# Tuning a nanobody against a bacterial DUF5619 domain-containing protein

Target sequence: MTTCPVLTREMLPEPVDLLLADEALDFSRAKKAAEQRARELCTEPMLLAWHDRAAGRSSPDIVCCREDLPSWLAYGLSRGGDLIIDINDEAFVFVYRRV

Starting nanobody (VHH) sequence: QVQLVESGGGLVQPGGSLRLSCVASGFSITSDPGASIGWFRQAPGKEREGLSRISGGSSGSTSYSDSVKGRFTISRDNAKNTVYLQMNSLKPEDTAVYYCARFYPDPSSGRLNFYWGQGTQVTVSS

Predicted starting complex, target first:
């Protein structure tokens, strides 16, 4: 049984930190905040991957095949992801490509 | 009981500097690497905005929002159990009530739990 690596901050290249004072933060609100922040930093951010730590859910939801990175993160980076929005210390992570 | 008390706010001219202090009691600011102390601010009619944080444990890793990066510096004095925010090059848009908070993930839900201080007013005006 292969265990997927657990996300750590050190795995994220140059993350943009977003610290939200919202104790009821859910995925929908986090995604909206991440997109708003991404549009402040580039014209047309393209969402490639995301992670919701509390829900244990990610997109893409693919079988982990790397020992050093979670599969969703490896996918996002390999597709040119260069804008990482890190919300509330990895509670939610969104990987965008700048256009 | 966990308490955080901010001080150091006041009236300052644009381009000026202030140093805020957050004195913690009821816990050690370095004892839990999974908990952080952060600075937040809230301007009238706006949502509370996170500015900077410093993690617990010996490393004390820091991060900053883009709005304050390069102008604000978070630091701590472990012997005084105190976290600071040095604010330089202040602008009128930095006017707000500034709060420090201790936060950490809830083990059952993974959402952050917050313990807030009372806030200190910073006003940047000529």
């Amino acid at each position: 049984m292969t265990t997927c690596p657990v996300l750590t901050r050190e795995m994220l290249p140059e993350p943009v930190d977003l610290l939200l004072a919202d104790e009821a933060l859910d995925f929908s609100r986090a995604k909206k905040a991440a997109e708003q922040r991404a549009r402040e930093l580039c014209t047309e951010p393209m969402l490639l991957a995301w992670h919701d730590r509390a829900a244990g859910r990610s997109s893409p939801d693919i079988v982990c095949c790397r020992e050093d990175l979670p599969s969703w993160l490896a996918y996002g980076l390999s597709r040119g992801g260069d804008l990482i929005i890190d919300i509330n210390d990895e509670a939610f992570v969104f990987v965008y490509r700048r256009v | 009981q966990v308490q955080l008390v901010e001080s150091g706010g006041g009236l300052v001219q644009p381009g000026g500097s202030l140093r805020l202090s957050c004195v913690a009691s009821g816990f050690s600011i370095t004892s839990d690497p999974g908990a952080s102390i952060g600075w937040f601010r809230q301007a009238p009619g706006k949502e509370r905005e996170g500015l900077s944080r410093i993690s617990g444990g010996s490393s004390g890793s820091t991060s900053y929002s883009d709005s304050v990066k390069g102008r604000f510096t978070i630091s701590r004095d472990n012997a005084k159990n105190t976290v600071y925010l040095q604010m330089n090059s202040l602008k009128p848009e930095d006017t707000a009530v500034y709060y420090c908070a201790r936060f950490y993930p809830d083990p059952s839900s993974g959402r952050l739990n917050f313990y807030w201080g009372q806030g200190t007013q910073v006003t940047v005006s000529s």

The site consists mostly of target loops. One stretch, from L19 to D26, mixes hydrophobic and acidic residues, while other loops supply R53, A54, N88 and D89. The starting nanobody meets this surface with its framework as well as its CDR2 and CDR3 loops.

Residues are numbered sequentially along each chain, without an antibody numbering scheme, and both chains have an R53. All structures and effects on binding here are a prediction model's presumably reasonable guesses, not measurements. Each round applies a mutation to the working design, the best version so far.

## Round 1: R111W

Q: What happens when tryptophan replaces R111 in the binder's CDR3?

A: Predicted binding is about the same, so arginine stays. Its hydrogen bond to the backbone of target L25 gives way to ring packing against target A24. Elsewhere, the binder loses packing on target L19 and D17 but gains a salt bridge to D17 and contact with V16. These changes may cancel out.

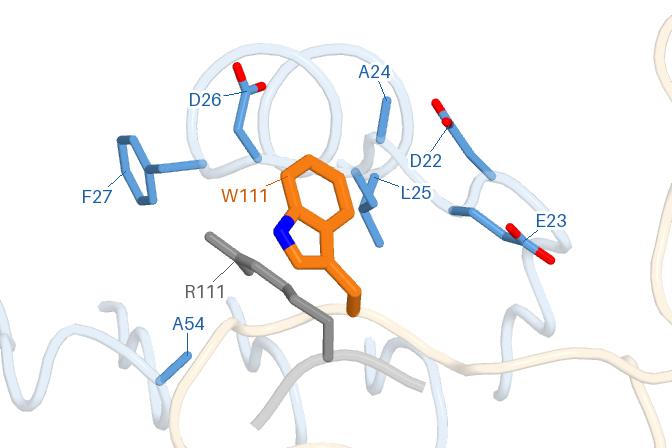
R111W near target A24, L25 and D26, with the old side chain gray, the new one orange and target residues blue. These views use one predicted model apiece and draw its polar contacts as dashes; only those that persist from model to model count as bonds in the text.

## Round 2: P105Y

Q: How does tyrosine fare in place of CDR3 proline P105?

A: The calculation has no clear preference, and proline remains. Proline only grazes target R53, whereas tyrosine rests against both R53 and A54. Binder F103 loses contact with target L19, however, possibly offsetting the gain.

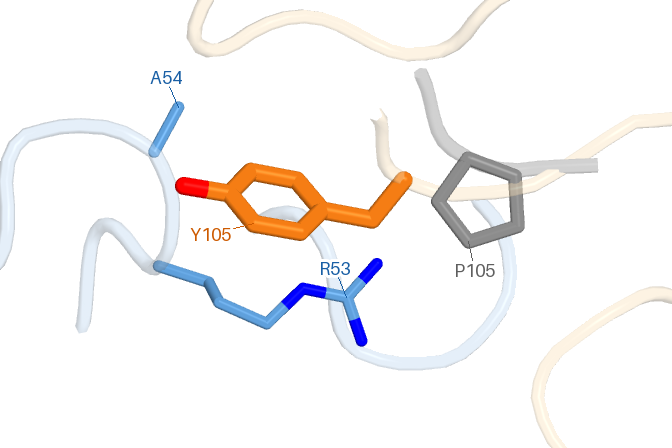
P105Y beside target R53 and A54.

## Round 3: R111I

Q: What if binder R111 becomes isoleucine?

A: The mutation underperforms in silico and is dropped. Arginine reaches the backbone of target L25, but with isoleucine the model cannot place the binder reliably. Since tryptophan is tolerated, this position may need length or a hydrogen-bond donor more than charge.

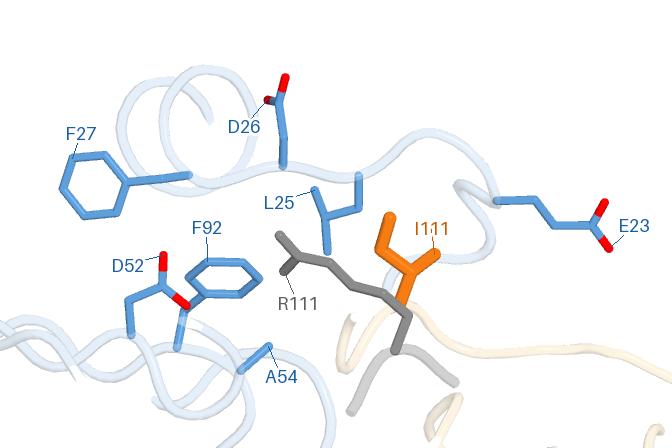
R111I near target E23, L25, D26 and F27.

## Round 4: S28T

Q: Does changing CDR1 serine S28 to threonine matter?

A: The change is computed to be neutral and is not kept. Neither side chain holds a contact with the target, so the added methyl group probably has nothing to engage.

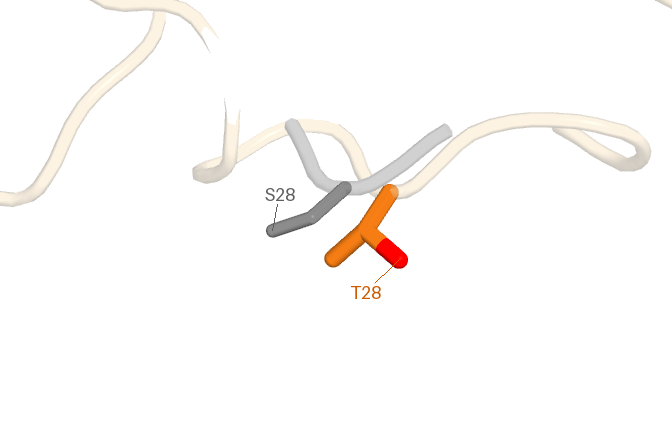
S28T, with no target residue close enough to draw.

## Round 5: S109W

Q: What does a bulky tryptophan do in place of CDR3 serine S109?

A: It roughly matches the working design in silico, so serine stays. Serine brushes target A54, while tryptophan finds no lasting partner. The binder shifts, and its D66 stops packing against target R37, at no evident net cost.

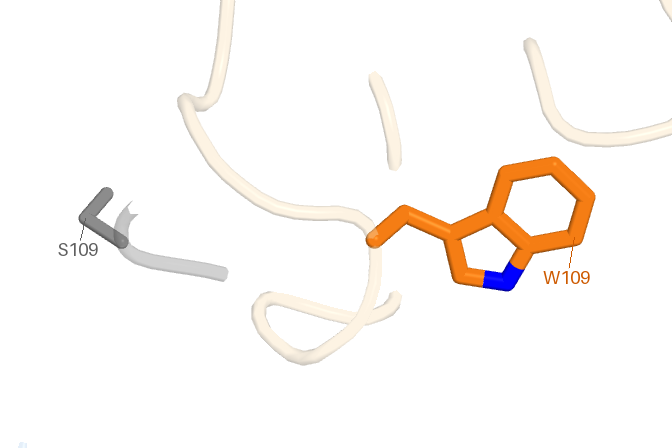
S109W, with the old binder laid onto the new pose and no target residue close enough to draw.

## Round 6: S109G

Q: And if binder S109 becomes glycine?

A: Predicted binding hardly changes, and the working design stands. Glycine skims target A54 much as serine does. Binder S36 gains a hydrogen bond to target D89, perhaps balanced by binder F103 leaving target L19 and binder R53 approaching the similarly charged target R9.

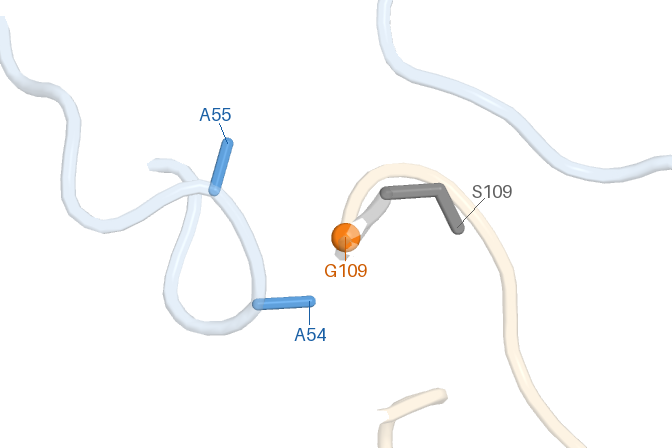
S109G near target A54 and A55, with the old binder laid onto the new pose.

## Round 7: F103D

Q: What follows from swapping CDR3 phenylalanine F103 for aspartate?

A: The swap is predicted to weaken binding and is discarded. Phenylalanine lies against target L19, whereas the variant has no dependable docking position. Aspartate probably fits poorly because it removes a hydrophobic contact and puts negative charge near target D89.

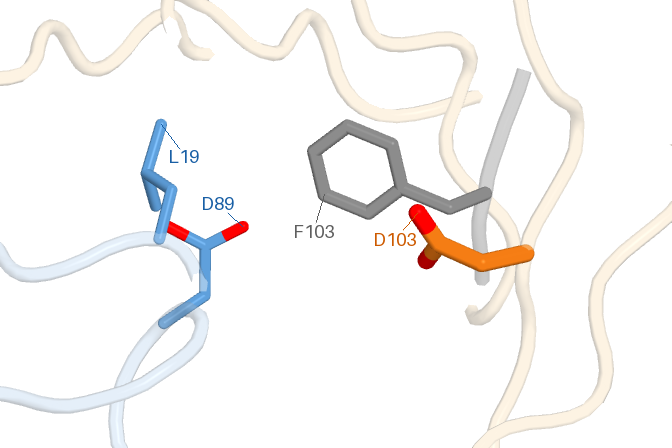
F103D beside target L19 and D89.

## Round 8: S108G

Q: How does CDR3 respond when S108 becomes glycine?

A: The two designs perform alike in silico, so serine is retained. Neither residue steadily touches the target, and any added loop flexibility brings no apparent benefit.

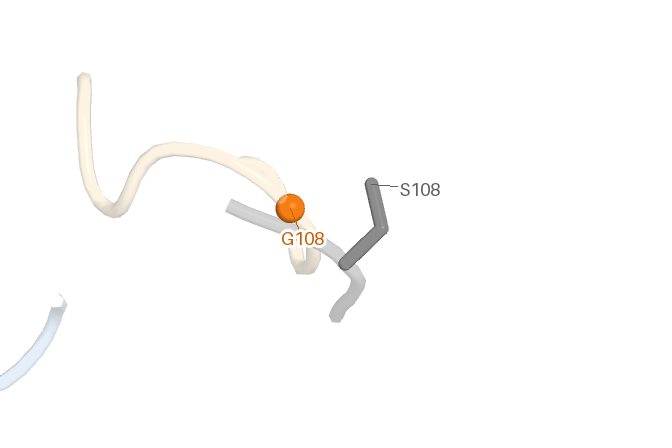
S108G, with no target residue near enough to show.

## Round 9: R53E

Q: What does reversing the charge of R53 in the binder's CDR2 do?

A: Glutamate is disfavored by the calculation, and arginine stays. Arginine packs against target D89 and forms a salt bridge with it. With glutamate the binder's placement becomes uncertain, plausibly because attraction has turned into repulsion.

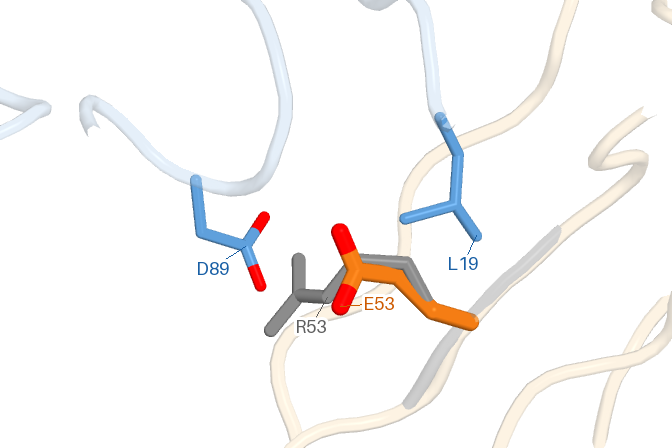
R53E near target L19 and D89, with the variant laid onto the earlier design's pose.

## Round 10: S109R

Q: How does arginine fare in place of binder S109?

A: It outperforms serine in silico and joins the working design. The faint contact with target A54 disappears, and arginine makes no steady contact of its own, so direct interactions do not explain the gain.

The pose shifts, adding hydrogen bonds from binder S36 to target D89 and from binder W116 to target E23. Meanwhile, binder D66 loses its packing on target R37, and binder R53 nears target R9. The S36 bond also appears in neutral rounds, making the W116 bond a likelier contributor. Extra positive charge may also suit this acidic site.

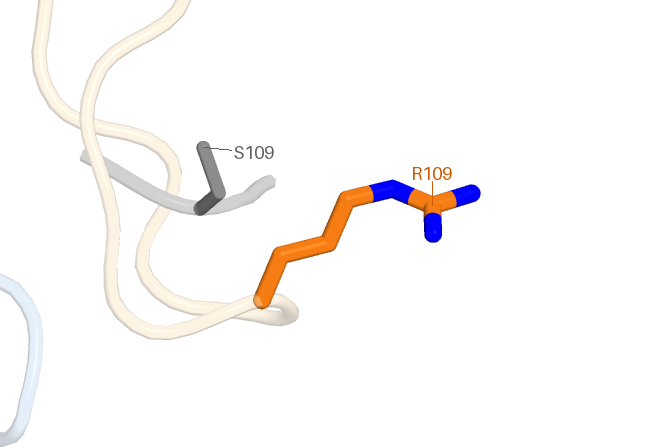
S109R, with no target residue close enough to draw.

## Round 11: L112V

Q: What happens when CDR3 leucine L112 is shortened to valine?

A: The variant is predicted to bind much more tightly and becomes the working design. Leucine leans on target N88 and A91. Valine instead sits against target L25, and their backbones form a hydrogen bond. Valine branches close to the backbone and favors extended conformations, which may help the two chains pair.

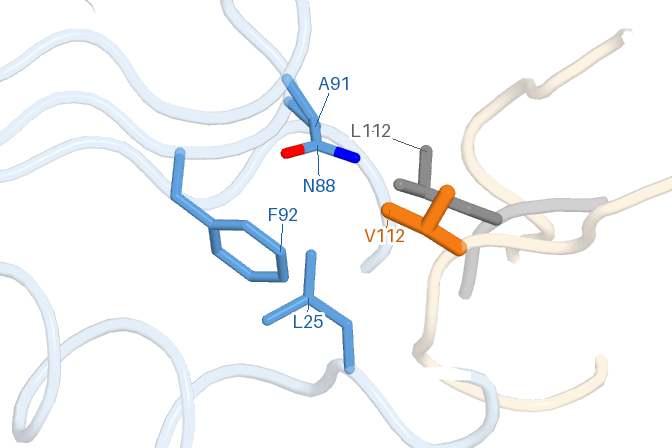
L112V among target L25, N88, A91 and F92.

## Round 12: G34Y

Q: What comes of replacing CDR1 glycine G34 with tyrosine?

A: The mutation is computed to be favorable and is carried forward with S109R and L112V. Glycine has no stable target contact, while tyrosine reaches target V6 and R53. Its broad ring likely suits both the hydrophobic valine and the long arginine side chain.

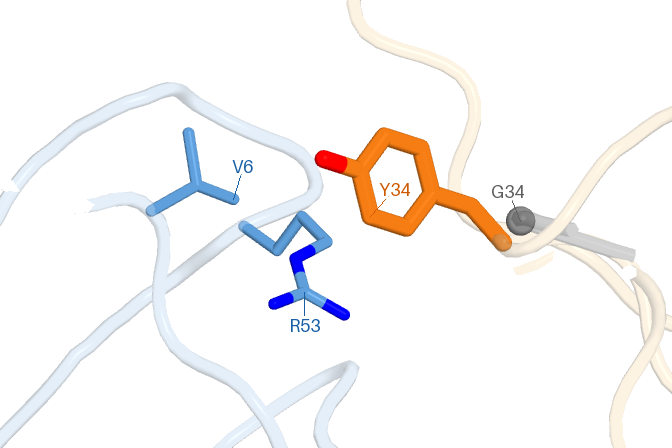
G34Y beside target V6 and R53.

## Round 13: D106M

Q: What if CDR3 aspartate D106 becomes methionine?

A: This is predicted to weaken binding greatly, so aspartate stays. Aspartate only grazes target A54, and methionine gains packing on target R53. However, binder F114 loses its packing on target D22, as does binder W116 on target E23. Aspartate may support a loop shape that keeps those rings seated.

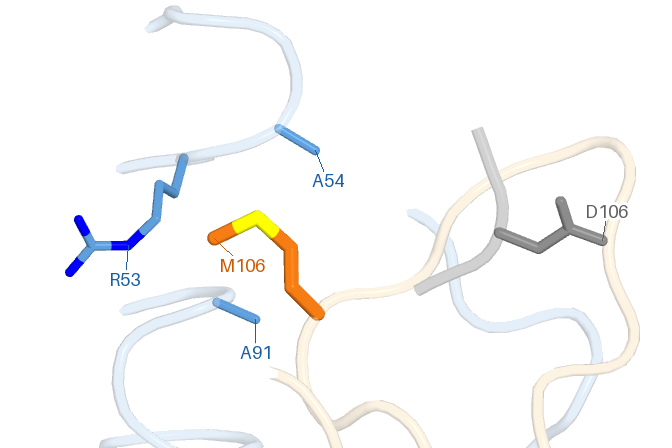
D106M near target R53, A54 and A91, with the old binder laid onto the new pose.

## Round 14: V112M

Q: How does methionine compare with valine at binder position 112?

A: It underperforms in silico and is set aside. Methionine preserves valine's backbone bond to target L25 and its packing on L25 and F92, and also reaches target N88 and A91. Yet binder F103 loses contact with target D89, suggesting that the longer side chain disturbs neighboring packing.

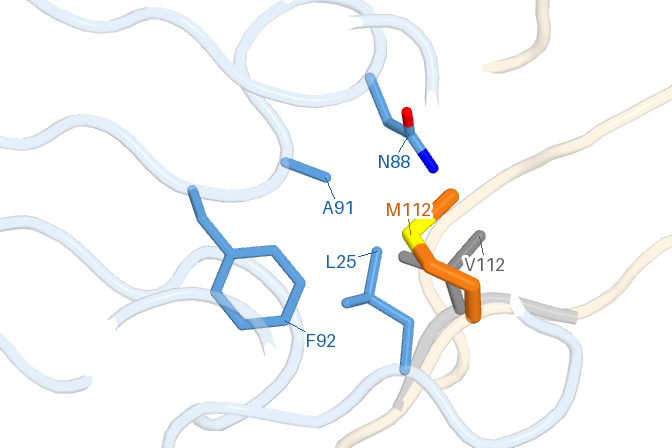
V112M among target L25, N88, A91 and F92.

## Round 15: F114V

Q: What does valine do in place of CDR3 phenylalanine F114?

A: It is strongly disfavored by the calculation, and phenylalanine remains. The ring spans target A21, D22 and E23, while valine scarcely reaches the latter two. Binder F40 gains contact with target L20, but binder F103 and V112 lose their packing on target D89 and L25, respectively. The ring seems to brace the surrounding interface.

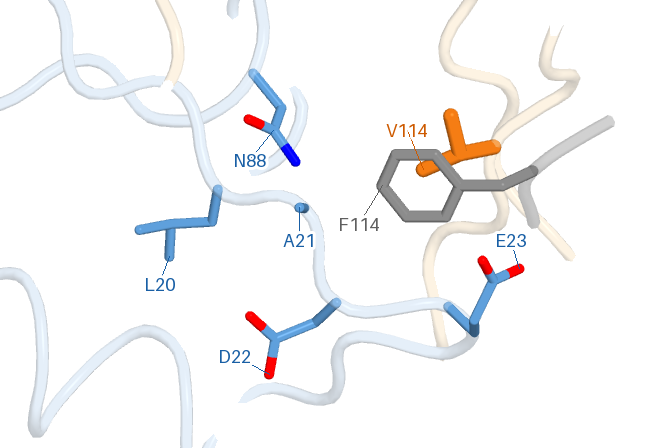
F114V near target L20, A21, D22 and E23.

## Round 16: V112L

Q: With binder Y34 now present, what happens if V112 returns to leucine?

A: The variant is predicted to bind far more weakly, so valine stays. Leucine returns to target N88 and A91, giving up the backbone bond to L25 and the packing on L25 and F92. Binder F114 also loses target D22. Methionine keeps the backbone bond and costs less, which suggests that this bond matters.

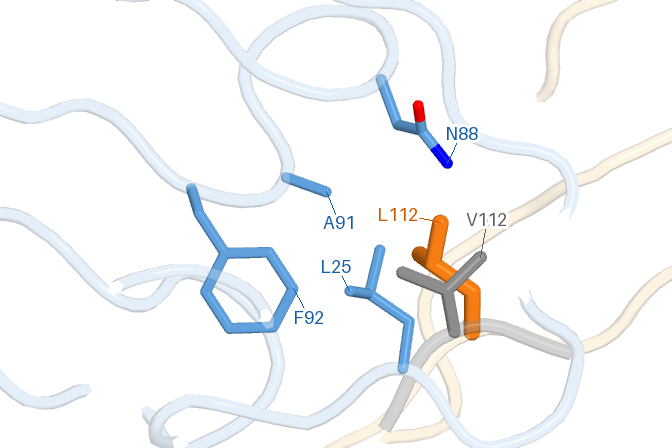
V112L among target L25, N88, A91 and F92.

## The final design

The best design combines G34Y, S109R and L112V. It has a confidently modelled interface and is predicted to bind much more tightly than the starting nanobody.

Final sequence: QVQLVESGGGLVQPGGSLRLSCVASGFSITSDPYASIGWFRQAPGKEREGLSRISGGSSGSTSYSDSVKGRFTISRDNAKNTVYLQMNSLKPEDTAVYYCARFYPDPSRGRVNFYWGQGTQVTVSS

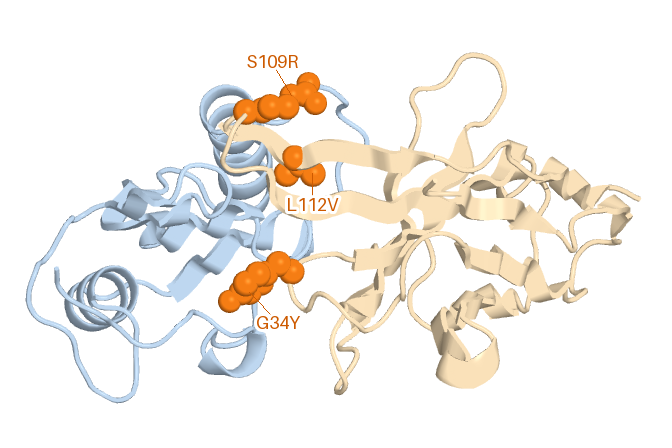
The final complex, with the target pale blue, the binder pale orange and the side chains from G34Y, S109R and L112V as orange spheres.

## What this target wants from a binder

The predictions favor a compact valine at binder position 112, paired backbone to backbone with target L25. They also favor aromatic rings: binder F114 across target A21 to E23, binder F103 against target L19, N88 and D89, and binder Y34 against target V6 and R53. Binder R53 supplies a positive partner for target D89. Framework residues F40, R48 and W116 cover target A21, though no mutation tests them.

On the binder, arginine at 109 and aspartate at 106 are preferred despite little direct contact, and position 111 accepts arginine or tryptophan. The calculations argue against acidic residues at 53 or 103, isoleucine at 111, methionine at 106, leucine or methionine at 112, and valine at 114. Extra contacts at one position appear to help only when the rest of the interface stays seated.